Researcher: The target is small ribosomal subunit protein uS10: MIGKERIRIRLKAYDYRVLDQSTGEIVDTARRTGAQIAGPIPLPTVKNKYCVLRSPHVDKKSREAFEIRTHKRLLDILEPTQQTVDALMKLDLPAGVDVEIKAFGKEHK

The starting nanobody is: DVQLVESGGGLVQAGGSLRLSCAASGFTVYHYLTYWGRQAPGKGREWVSGILPGADWTAYASSVKGRFTISRDNAKNTLYLQMNNLKPEDTALYYCAKARDFRTREDDYWGQGTQVTVSS

The predicted pose of the binder on its target:
């Protein structure tokens, strides 16, 4: 019984340009090492709104609201090789990109 | 707060073995890329071994491959490094690290380290 191995990668960032650049680096790395890619796909953007006072005076209109968006991408690396894993662990992504990695199908030791 | 506390270092003869532990708190080791690094006196940091979240895919620096084994115990939220056939050039401060989070600038989070000294 042979299961198919894959590595699922979810990326998050506030800056979608850095996010897409980093996603592309991961895709290129996987392809260079002989793995296949499913995705990348966009996941729903998370929006957070914050309210702060603009003025020390008591003023009904002094408040200011900000919105921070967290952009997300999901991709799967299919049939990864040991070279793929080695390269992923050495990959240097820019600041502001969070990478969540989960591997499937290789459970023993 | 994220904390990583290494232990298990010490003095050992060449050819000997040590097992390092890294107790983690403030995050779940299973969900993040975690790794061991080392720094010898007067040298830069060297990546030693890492383990992927979710399954036991591991990677090693060529200088330690076949001698060192990384593992984790998810119930104890602890990362391990089994070091066999130690050599004097393995002498270094060993630290564990959590791979970066977009909420921290770009520095991985690391522990204070545990000293390993291998005598000839």
């Amino acid at each position: 019984m042979i299961g198919k191995e894959r590595i699922r990668i979810r990326l998050k960032a506030y800056d979608y340009r850095v996010l897409d650049q980093s996603t592309g680096e991961i895709v290129d790395t996987a392809r260079r090492t002989g793995a296949q890619i499913a995705g990348p796909i966009p996941l729903p953007t998370v929006k957070n709104k914050y309210c702060v006072l603009r003025s020390p005076h008591v003023d009904k209109k002094s408040r200011e609201a900000f919105e921070i968006r967290t952009h997300k991408r999901l991709l799967d690396i299919l049939e990864p090789t040991q070279q793929t894993v080695d390269a992923l662990m050495k990959l240097d992504l820019p600041a502001g990109v969070d990478v969540e990695i989960k591997a499937f199908g290789k459970e023993h030791k | 707060d994220v904390q990583l506390v290494e232990s298990g270092g010490g003095l050992v003869q060449a050819g000997g073995s040590l097992r390092l532990s890294c107790a983690a708190s403030g995050f779940t080791v299973y969900h993040y890329l975690t790794y061991w690094g080392r720094q010898a006196p007067g040298k830069g940091r060297e990546w030693v071994s890492g383990i992927l979240p979710g399954a036991d895919w591991t990677a090693y620096a060529s200088s330690v491959k076949g001698r060192f084994t990384i593992s984790r115990d998810n119930a104890k939220n602890t990362l391990y490094l089994q070091m066999n056939n130690l050599k004097p050039e393995d002498t270094a401060l060993y630290y564990c690290a959590k791979a970066r989070d977009f909420r921290t600038r770009e520095d991985d989070y690391w522990g204070q380290g545990t000293q390993v000294t291998v005598s000839s």

Where do they meet?

Modeller: Every structure and binding outcome here is predicted rather than measured. Numbering is sequential along each chain, not by an antibody scheme. The binder's CDR2 loop covers a largely hydrophobic patch, formed by target Val85 and Met89 on a helix and Ile7, Ile101 and Ala103 on strands. In CDR3, binder Phe102 starts against target Lys12, Tyr14 and Asp98. Each round modifies the incumbent, the best design so far, and is judged against it.

Researcher: What does Leu52→Met do in CDR2?

Modeller: The variant is expected to be a weaker binder. Binder Leu52 nestles among target Ile7, Val85, Met89 and Ile101, whereas the methionine version has no reliable placement. Both side chains are hydrophobic, so leucine's compact, branched shape may matter.

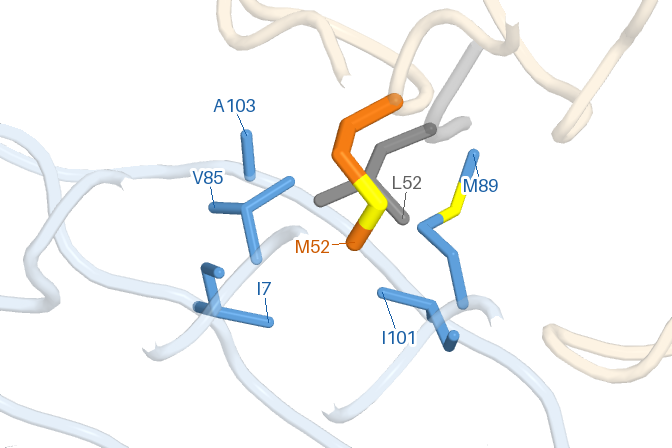
Leu52→Met, with the old side chain gray, the new one orange, and target Ile7, Val85, Met89, Ile101 and Ala103 blue. Throughout, dashed lines are the polar contacts of just the one model drawn; the text goes by what most predictions agree on, which may be fewer bonds.

Researcher: And Gly50→Val, Ile51→Leu and Gly54→Lys in CDR2, with Glu106→Phe in CDR3?

Modeller: The calculation disfavors the set. Binder Gly50 and Ile51 only graze target Met89, binder Gly54 brushes target Lys102 and Ala103, and binder Glu106 has no consistent partner. The variant's pose is uncertain. Replacing two glycines could strain the loop, but no single swap can be blamed.

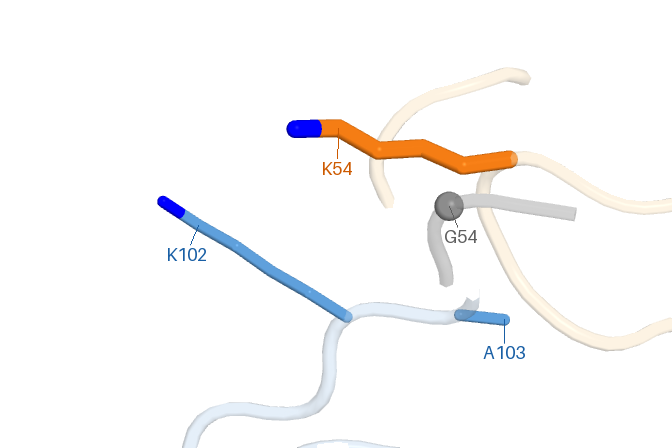
Gly54→Lys beside target Lys102 and Ala103.

Researcher: What about Ala55→Val in CDR2?

Modeller: A weaker binder is expected. The alanine rests against target Ala103, and with valine no dependable complex emerges. Two extra methyl groups may be too much where the loop approaches the target strand.

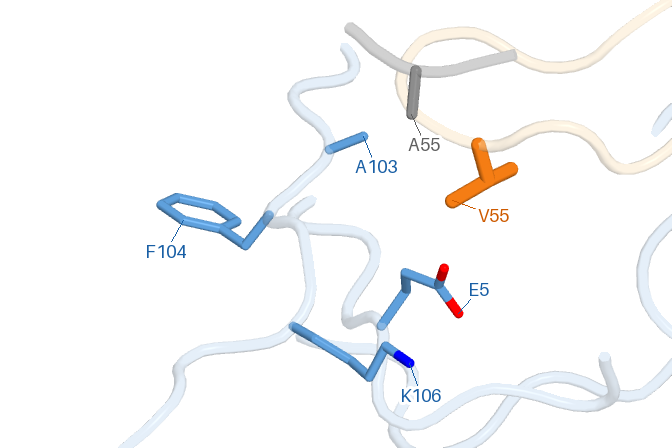
Ala55→Val with target Glu5, Ala103, Phe104 and Lys106.

Researcher: How does Phe102→Lys fare in CDR3?

Modeller: It is disfavored by the calculation. The ring lies against target Lys12, Tyr14 and Asp98. Lysine could in principle pair with that aspartate, but the variant is not placed well enough to show such a pair or explain the decline.

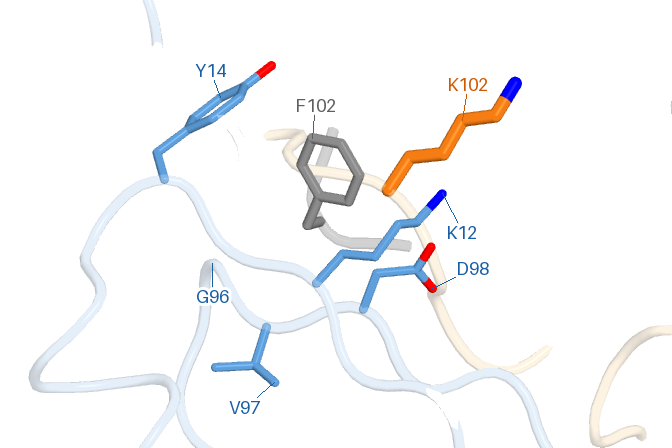
Phe102→Lys laid onto the incumbent's pose, near target Lys12, Tyr14 and Asp98.

Researcher: And Trp57→Asn in CDR2?

Modeller: That is expected to be a weaker binder. The tryptophan spans target Pro80, Thr81, Gln82 and Val85, while asparagine leaves the docking unresolved. A small polar amide probably cannot replace the ring's broad packing surface.

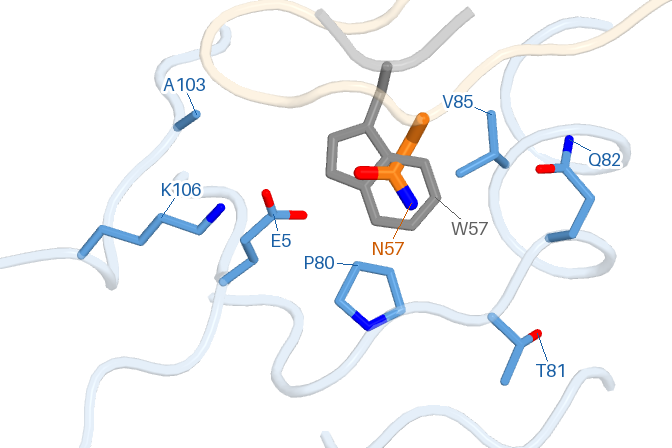
Trp57→Asn with target Pro80, Thr81, Gln82 and Val85.

Researcher: What comes of Pro53→Tyr in the same loop?

Modeller: The calculation disfavors it. The proline touches target Ile101, and its backbone hydrogen-bonds to that of target Ala103. Tyrosine yields no trustworthy pose. Proline's rigidity may hold the loop in shape for that bond.

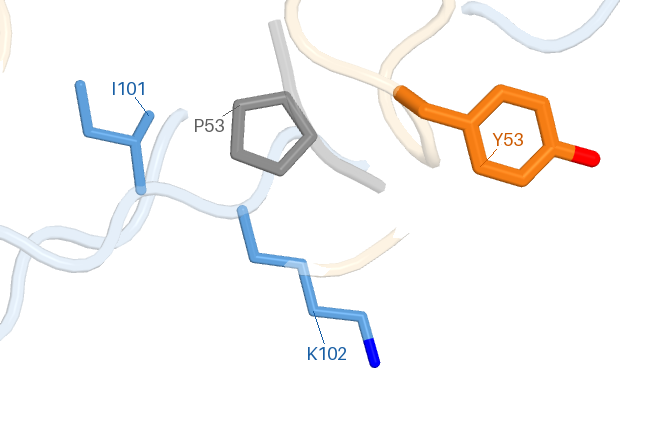
Pro53→Tyr laid onto the incumbent's pose, beside target Ile101 and Lys102.

Researcher: And Asp56→Ser, also in CDR2?

Modeller: The expectation is a weaker binder. The aspartate only skims target Glu107, His108 and Lys109, and the serine variant's position is unclear. Losing a negative charge near the lysine might matter, but such faint contacts explain little.

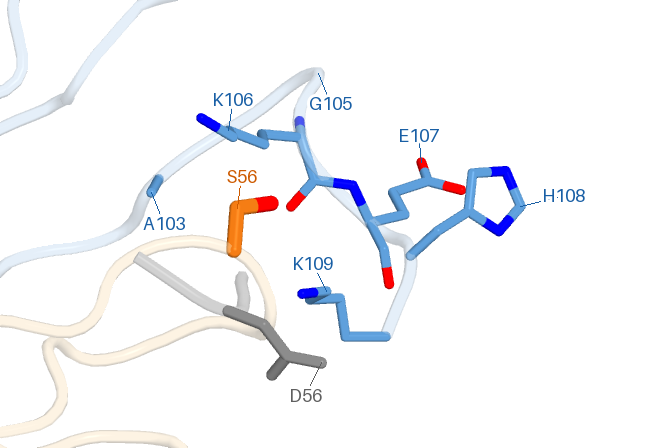
Asp56→Ser laid onto the incumbent's pose, near target Glu107, His108 and Lys109.

Researcher: What about Gly50→Phe and Leu52→Tyr in CDR2, plus Asp101→Lys and Phe102→Tyr in CDR3?

Modeller: Together they are disfavored by the calculation, with no settled pose. Binder Asp101 sits near target Asp98, so lysine could relieve a repulsion. However, the other swaps add bulk near target Met89 and put hydroxyls at two packing positions. Their effects cannot be separated.

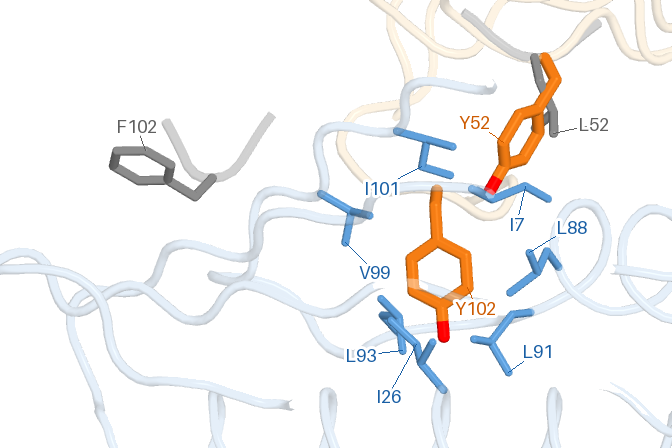
Phe102→Tyr and Leu52→Tyr laid onto the incumbent's pose, with target Ile7, Leu88, Val99 and Ile101.

Researcher: And Leu52→Tyr alone?

Modeller: It too is expected to be a weaker binder. No reliable arrangement replaces leucine's contacts with target Ile7, Val85, Met89 and Ile101. Taken with methionine, this suggests a hydrophobic hollow that is selective about shape.

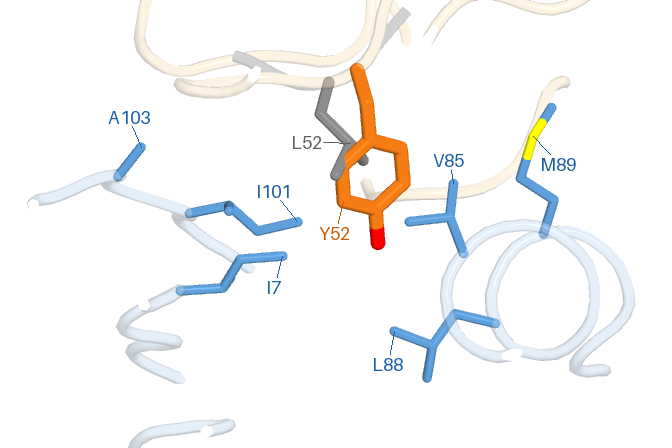
Leu52→Tyr among target Ile7, Val85, Met89 and Ile101.

Researcher: What does Phe102→Arg do in CDR3?

Modeller: The calculation rates it about level, so the starting design remains the incumbent. Arginine leans on target Leu93 instead of Lys12, Tyr14 and Asp98. Binder Leu52 trades target Ile101 for Ala103, and binder Asp56 gains target His108. Since arginine is tolerated, positive charge alone cannot explain the lysine result.

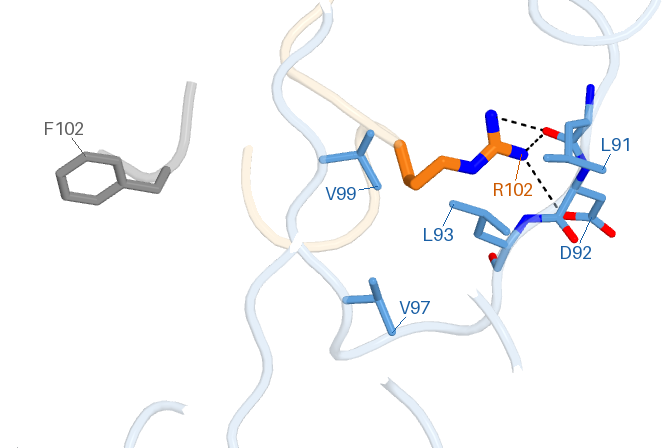
Phe102→Arg, with the old binder laid onto the new pose, near target Leu91, Asp92 and Leu93.

Researcher: How about Trp57→Phe in CDR2?

Modeller: This is expected to be a far stronger binder, and it becomes the incumbent. Phenylalanine keeps target Pro80 and Val85 while exchanging Thr81 and Gln82 for Glu5 and Ala103. The pose shifts: binder Ala55 gains a backbone-to-backbone hydrogen bond with target Ala103 and contact with target Phe104. Binder Leu52 moves from target Ile101 to Ala103, and binder Phe102 leaves target Lys12 and Tyr14. A smaller ring may let CDR2 settle against the strand while supplying packing that asparagine could not.

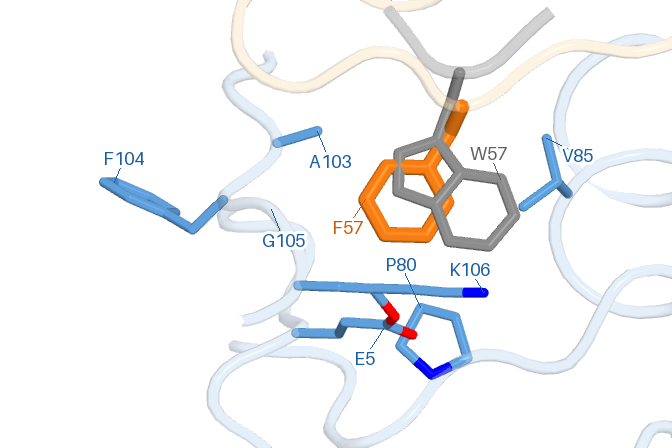
Trp57→Phe with target Glu5, Pro80, Val85 and Ala103.

Researcher: With Phe57 carried forward, what does Ala55→Asp do?

Modeller: The calculation strongly disfavors it, and finds no convincing pose. The alanine now fits against target Ala103 and Phe104, where a carboxylate would probably lose water without gaining a partner. Along with valine, this points to a need for a small side chain.

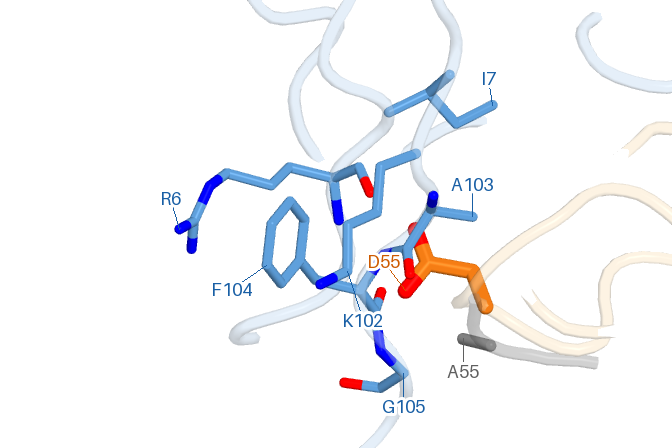
Ala55→Asp laid onto the incumbent's pose, beside target Lys102, Ala103 and Phe104.

Researcher: And Leu52→Tyr on this incumbent?

Modeller: A far weaker binder is expected. Leucine here contacts target Ile7, Met89 and Ala103, and the tyrosine variant again cannot be placed reliably. The shifted interface seems no more able to house a large, polar-tipped ring.

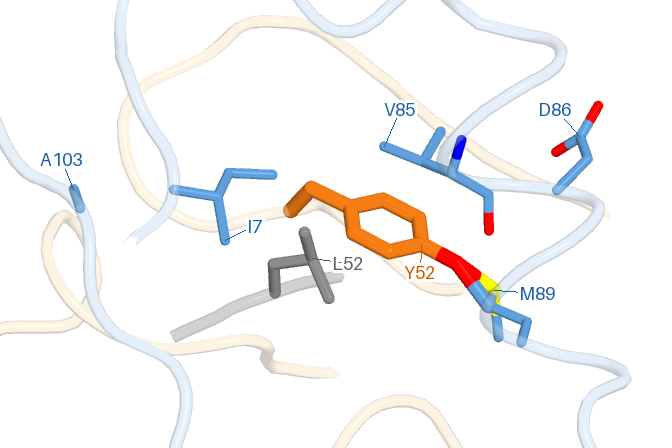
Leu52→Tyr with target Ile7, Val85, Met89 and Ala103.

Researcher: What about His31→Asp in CDR1, with Arg100→Glu, Phe102→Leu and Arg105→Gly in CDR3?

Modeller: The combination is heavily disfavored by the calculation, and its pose is undetermined. Binder His31 has no stable contact, while binder Phe102 now sits on target Leu88, Val99 and Ile101. Binder Arg100 lightly touches target Asp98 and Val99, and binder Arg105 grazes target Asp92 and Leu93. Making the binder more negative near those aspartates could be costly, though this round isolates nothing.

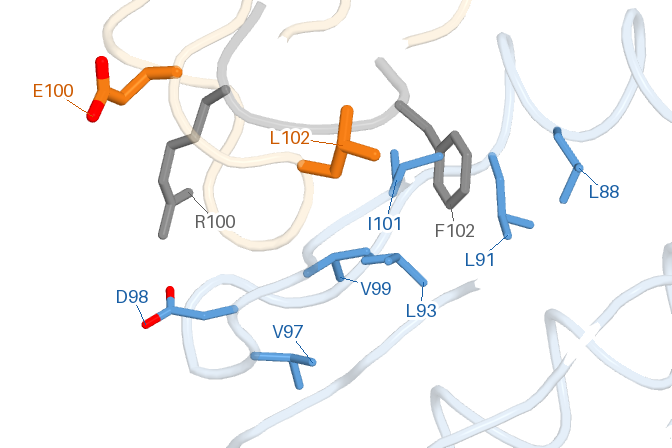
Phe102→Leu and Arg100→Glu laid onto the incumbent's pose, near target Leu88, Asp98, Val99 and Ile101.

Researcher: And Phe102→Leu by itself?

Modeller: It is expected to bind about equally well, and the incumbent stays. Leucine keeps target Val99 and Ile101 but not Leu88. Binder Leu52, Ala59 and Asp101 pick up target Ile101, Val85 and Val99 respectively, while binder Arg103 loses its packing with target Asp92. The ring appears dispensable, so the previous decline probably involves the other swaps.

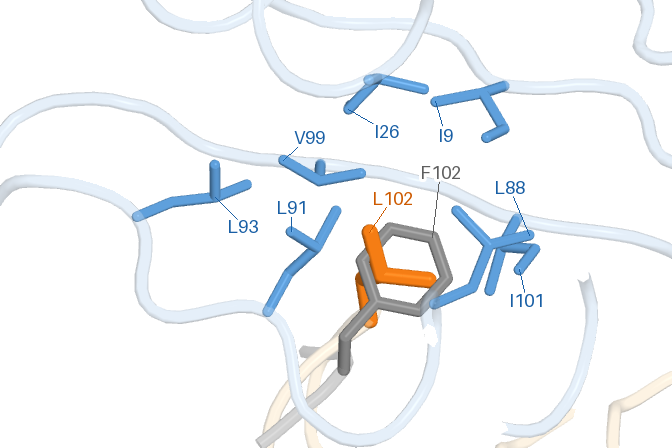
Phe102→Leu among target Leu88, Leu91, Val99 and Ile101.

Researcher: What if His31→Asp and Leu33→Ile in CDR1 accompany Asp56→Thr and Phe102→Leu?

Modeller: The calculation favors this set, and all four enter the incumbent. Binder Ile33 reaches target Ile101, and binder Thr56 hydrogen-bonds to target Glu107, where neither predecessor had a steady partner. Binder Asp31 still makes no lasting contact, and binder Leu102 retains only target Val99. Binder Leu52 adds target Val85 and Ile101, binder Ala59 adds target Val85, and binder Arg103 loses its packing with target Asp92. The new contacts at binder positions 33 and 56 are plausible contributors, but neither swap is tested alone.

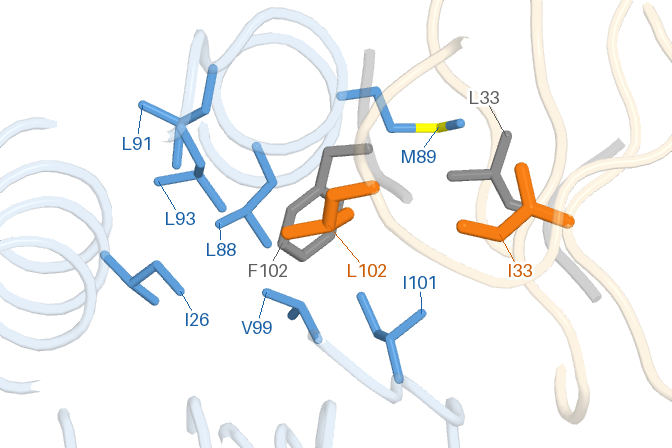
Phe102→Leu and Leu33→Ile with target Leu88, Met89, Val99 and Ile101.

Researcher: How does Thr104→Pro fare in CDR3?

Modeller: It is expected to be a stronger binder and is carried forward. Threonine has no persistent contact, and proline merely brushes target Met89. Nearby, however, binder Leu102 gains target Leu91, and binder Arg103 gains target Lys90 and Leu91. Binder Ala59 loses target Val85, and binder Tyr60 loses backbone hydrogen bonds to target Asp86 and Lys90. Proline may act indirectly, stiffening CDR3 in a shape that presents its neighbors to the target.

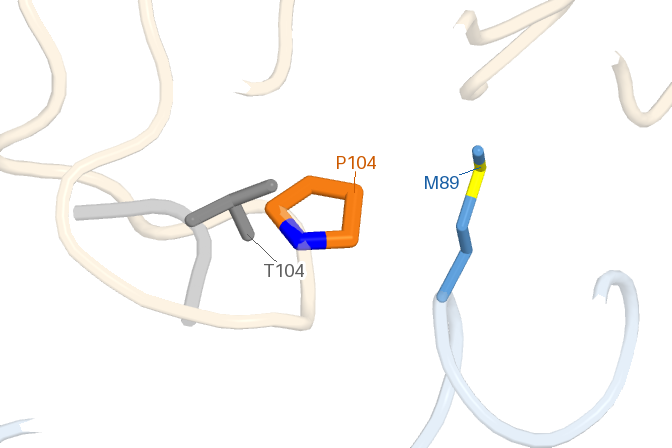
Thr104→Pro beside target Met89.

Researcher: And Asp101→Glu in that loop?

Modeller: The calculation is essentially indifferent, so aspartate stays. It grazes target Val99, and the longer glutamate only skims target Leu93, Val97 and Val99. The charge is unchanged, and neither acid packs firmly.

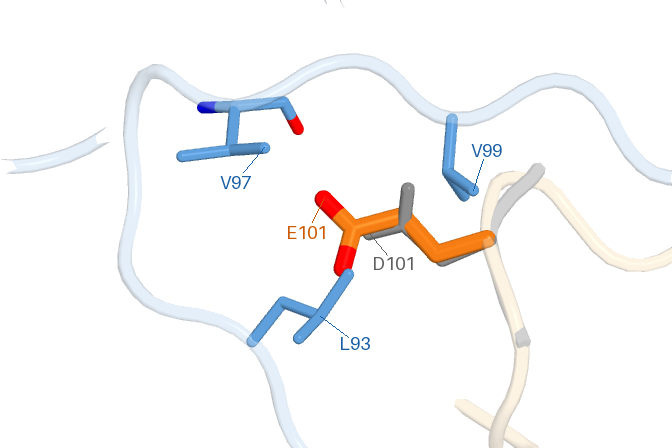
Asp101→Glu near target Leu93, Val97 and Val99.

Researcher: What does Ile51→Pro do in CDR2?

Modeller: The result is expected to be a far weaker binder, with no credible pose. The isoleucine hardly meets target Met89, so lost contact explains little. Proline removes a backbone hydrogen-bond donor and may distort the stretch that positions binder Leu52 and Pro53.

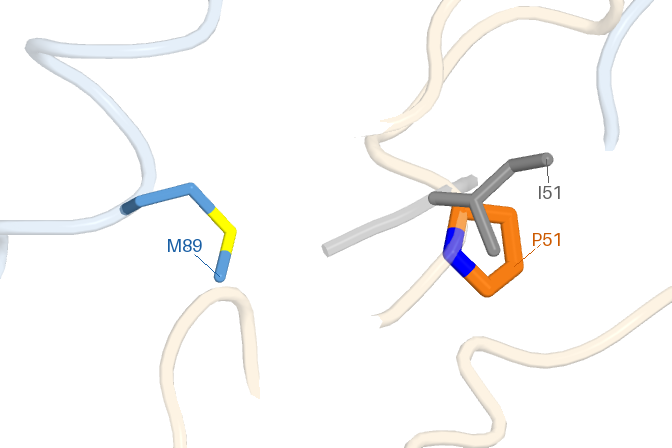
Ile51→Pro beside target Met89.

Researcher: Which design comes out best overall?

Modeller: The one carrying His31→Asp, Leu33→Ile, Asp56→Thr, Trp57→Phe, Phe102→Leu and Thr104→Pro. It is expected to be a far stronger binder than the start, and its interface is predicted with confidence. Its sequence is: DVQLVESGGGLVQAGGSLRLSCAASGFTVYDYITYWGRQAPGKGREWVSGILPGATFTAYASSVKGRFTISRDNAKNTLYLQMNNLKPEDTALYYCAKARDLRPREDDYWGQGTQVTVSS

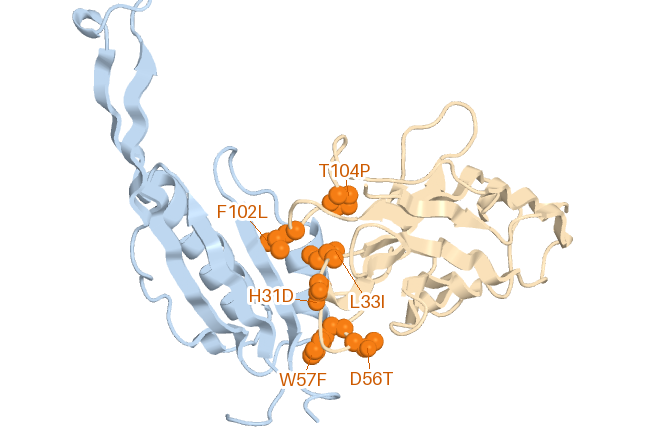
The whole final complex, with the target pale blue, the binder pale orange and side chains that differ from the start as orange spheres.

Researcher: So what does this target want from a binder?

Modeller: The predictions favor a closely fitted, hydrophobic CDR2. Binder Leu52 fills the space among target Ile7, Val85, Met89, Ile101 and Ala103. Binder Pro53 and a small Ala55 pair their backbones with target Ala103. At binder position 57, phenylalanine is preferred to tryptophan or asparagine over target Pro80 and Val85.

Around that core, binder Ile33 meets target Ile101, and binder Leu102 covers target Leu91, Leu93, Val99 and Ile101, perhaps helped by binder Pro104. Polar contacts complete the modelled interface: the backbone of binder Thr58 bonds to target Gln82, while binder Lys65, in the framework, and Arg103 form salt bridges with target Asp86 and Asp92 respectively.

On the binder, the predictions argue against proline at 51, methionine or tyrosine at 52, tyrosine at 53, larger or charged residues at 55, serine at 56 and lysine at 102. More tentatively, they favor keeping the CDR3 arginines near the target's aspartates.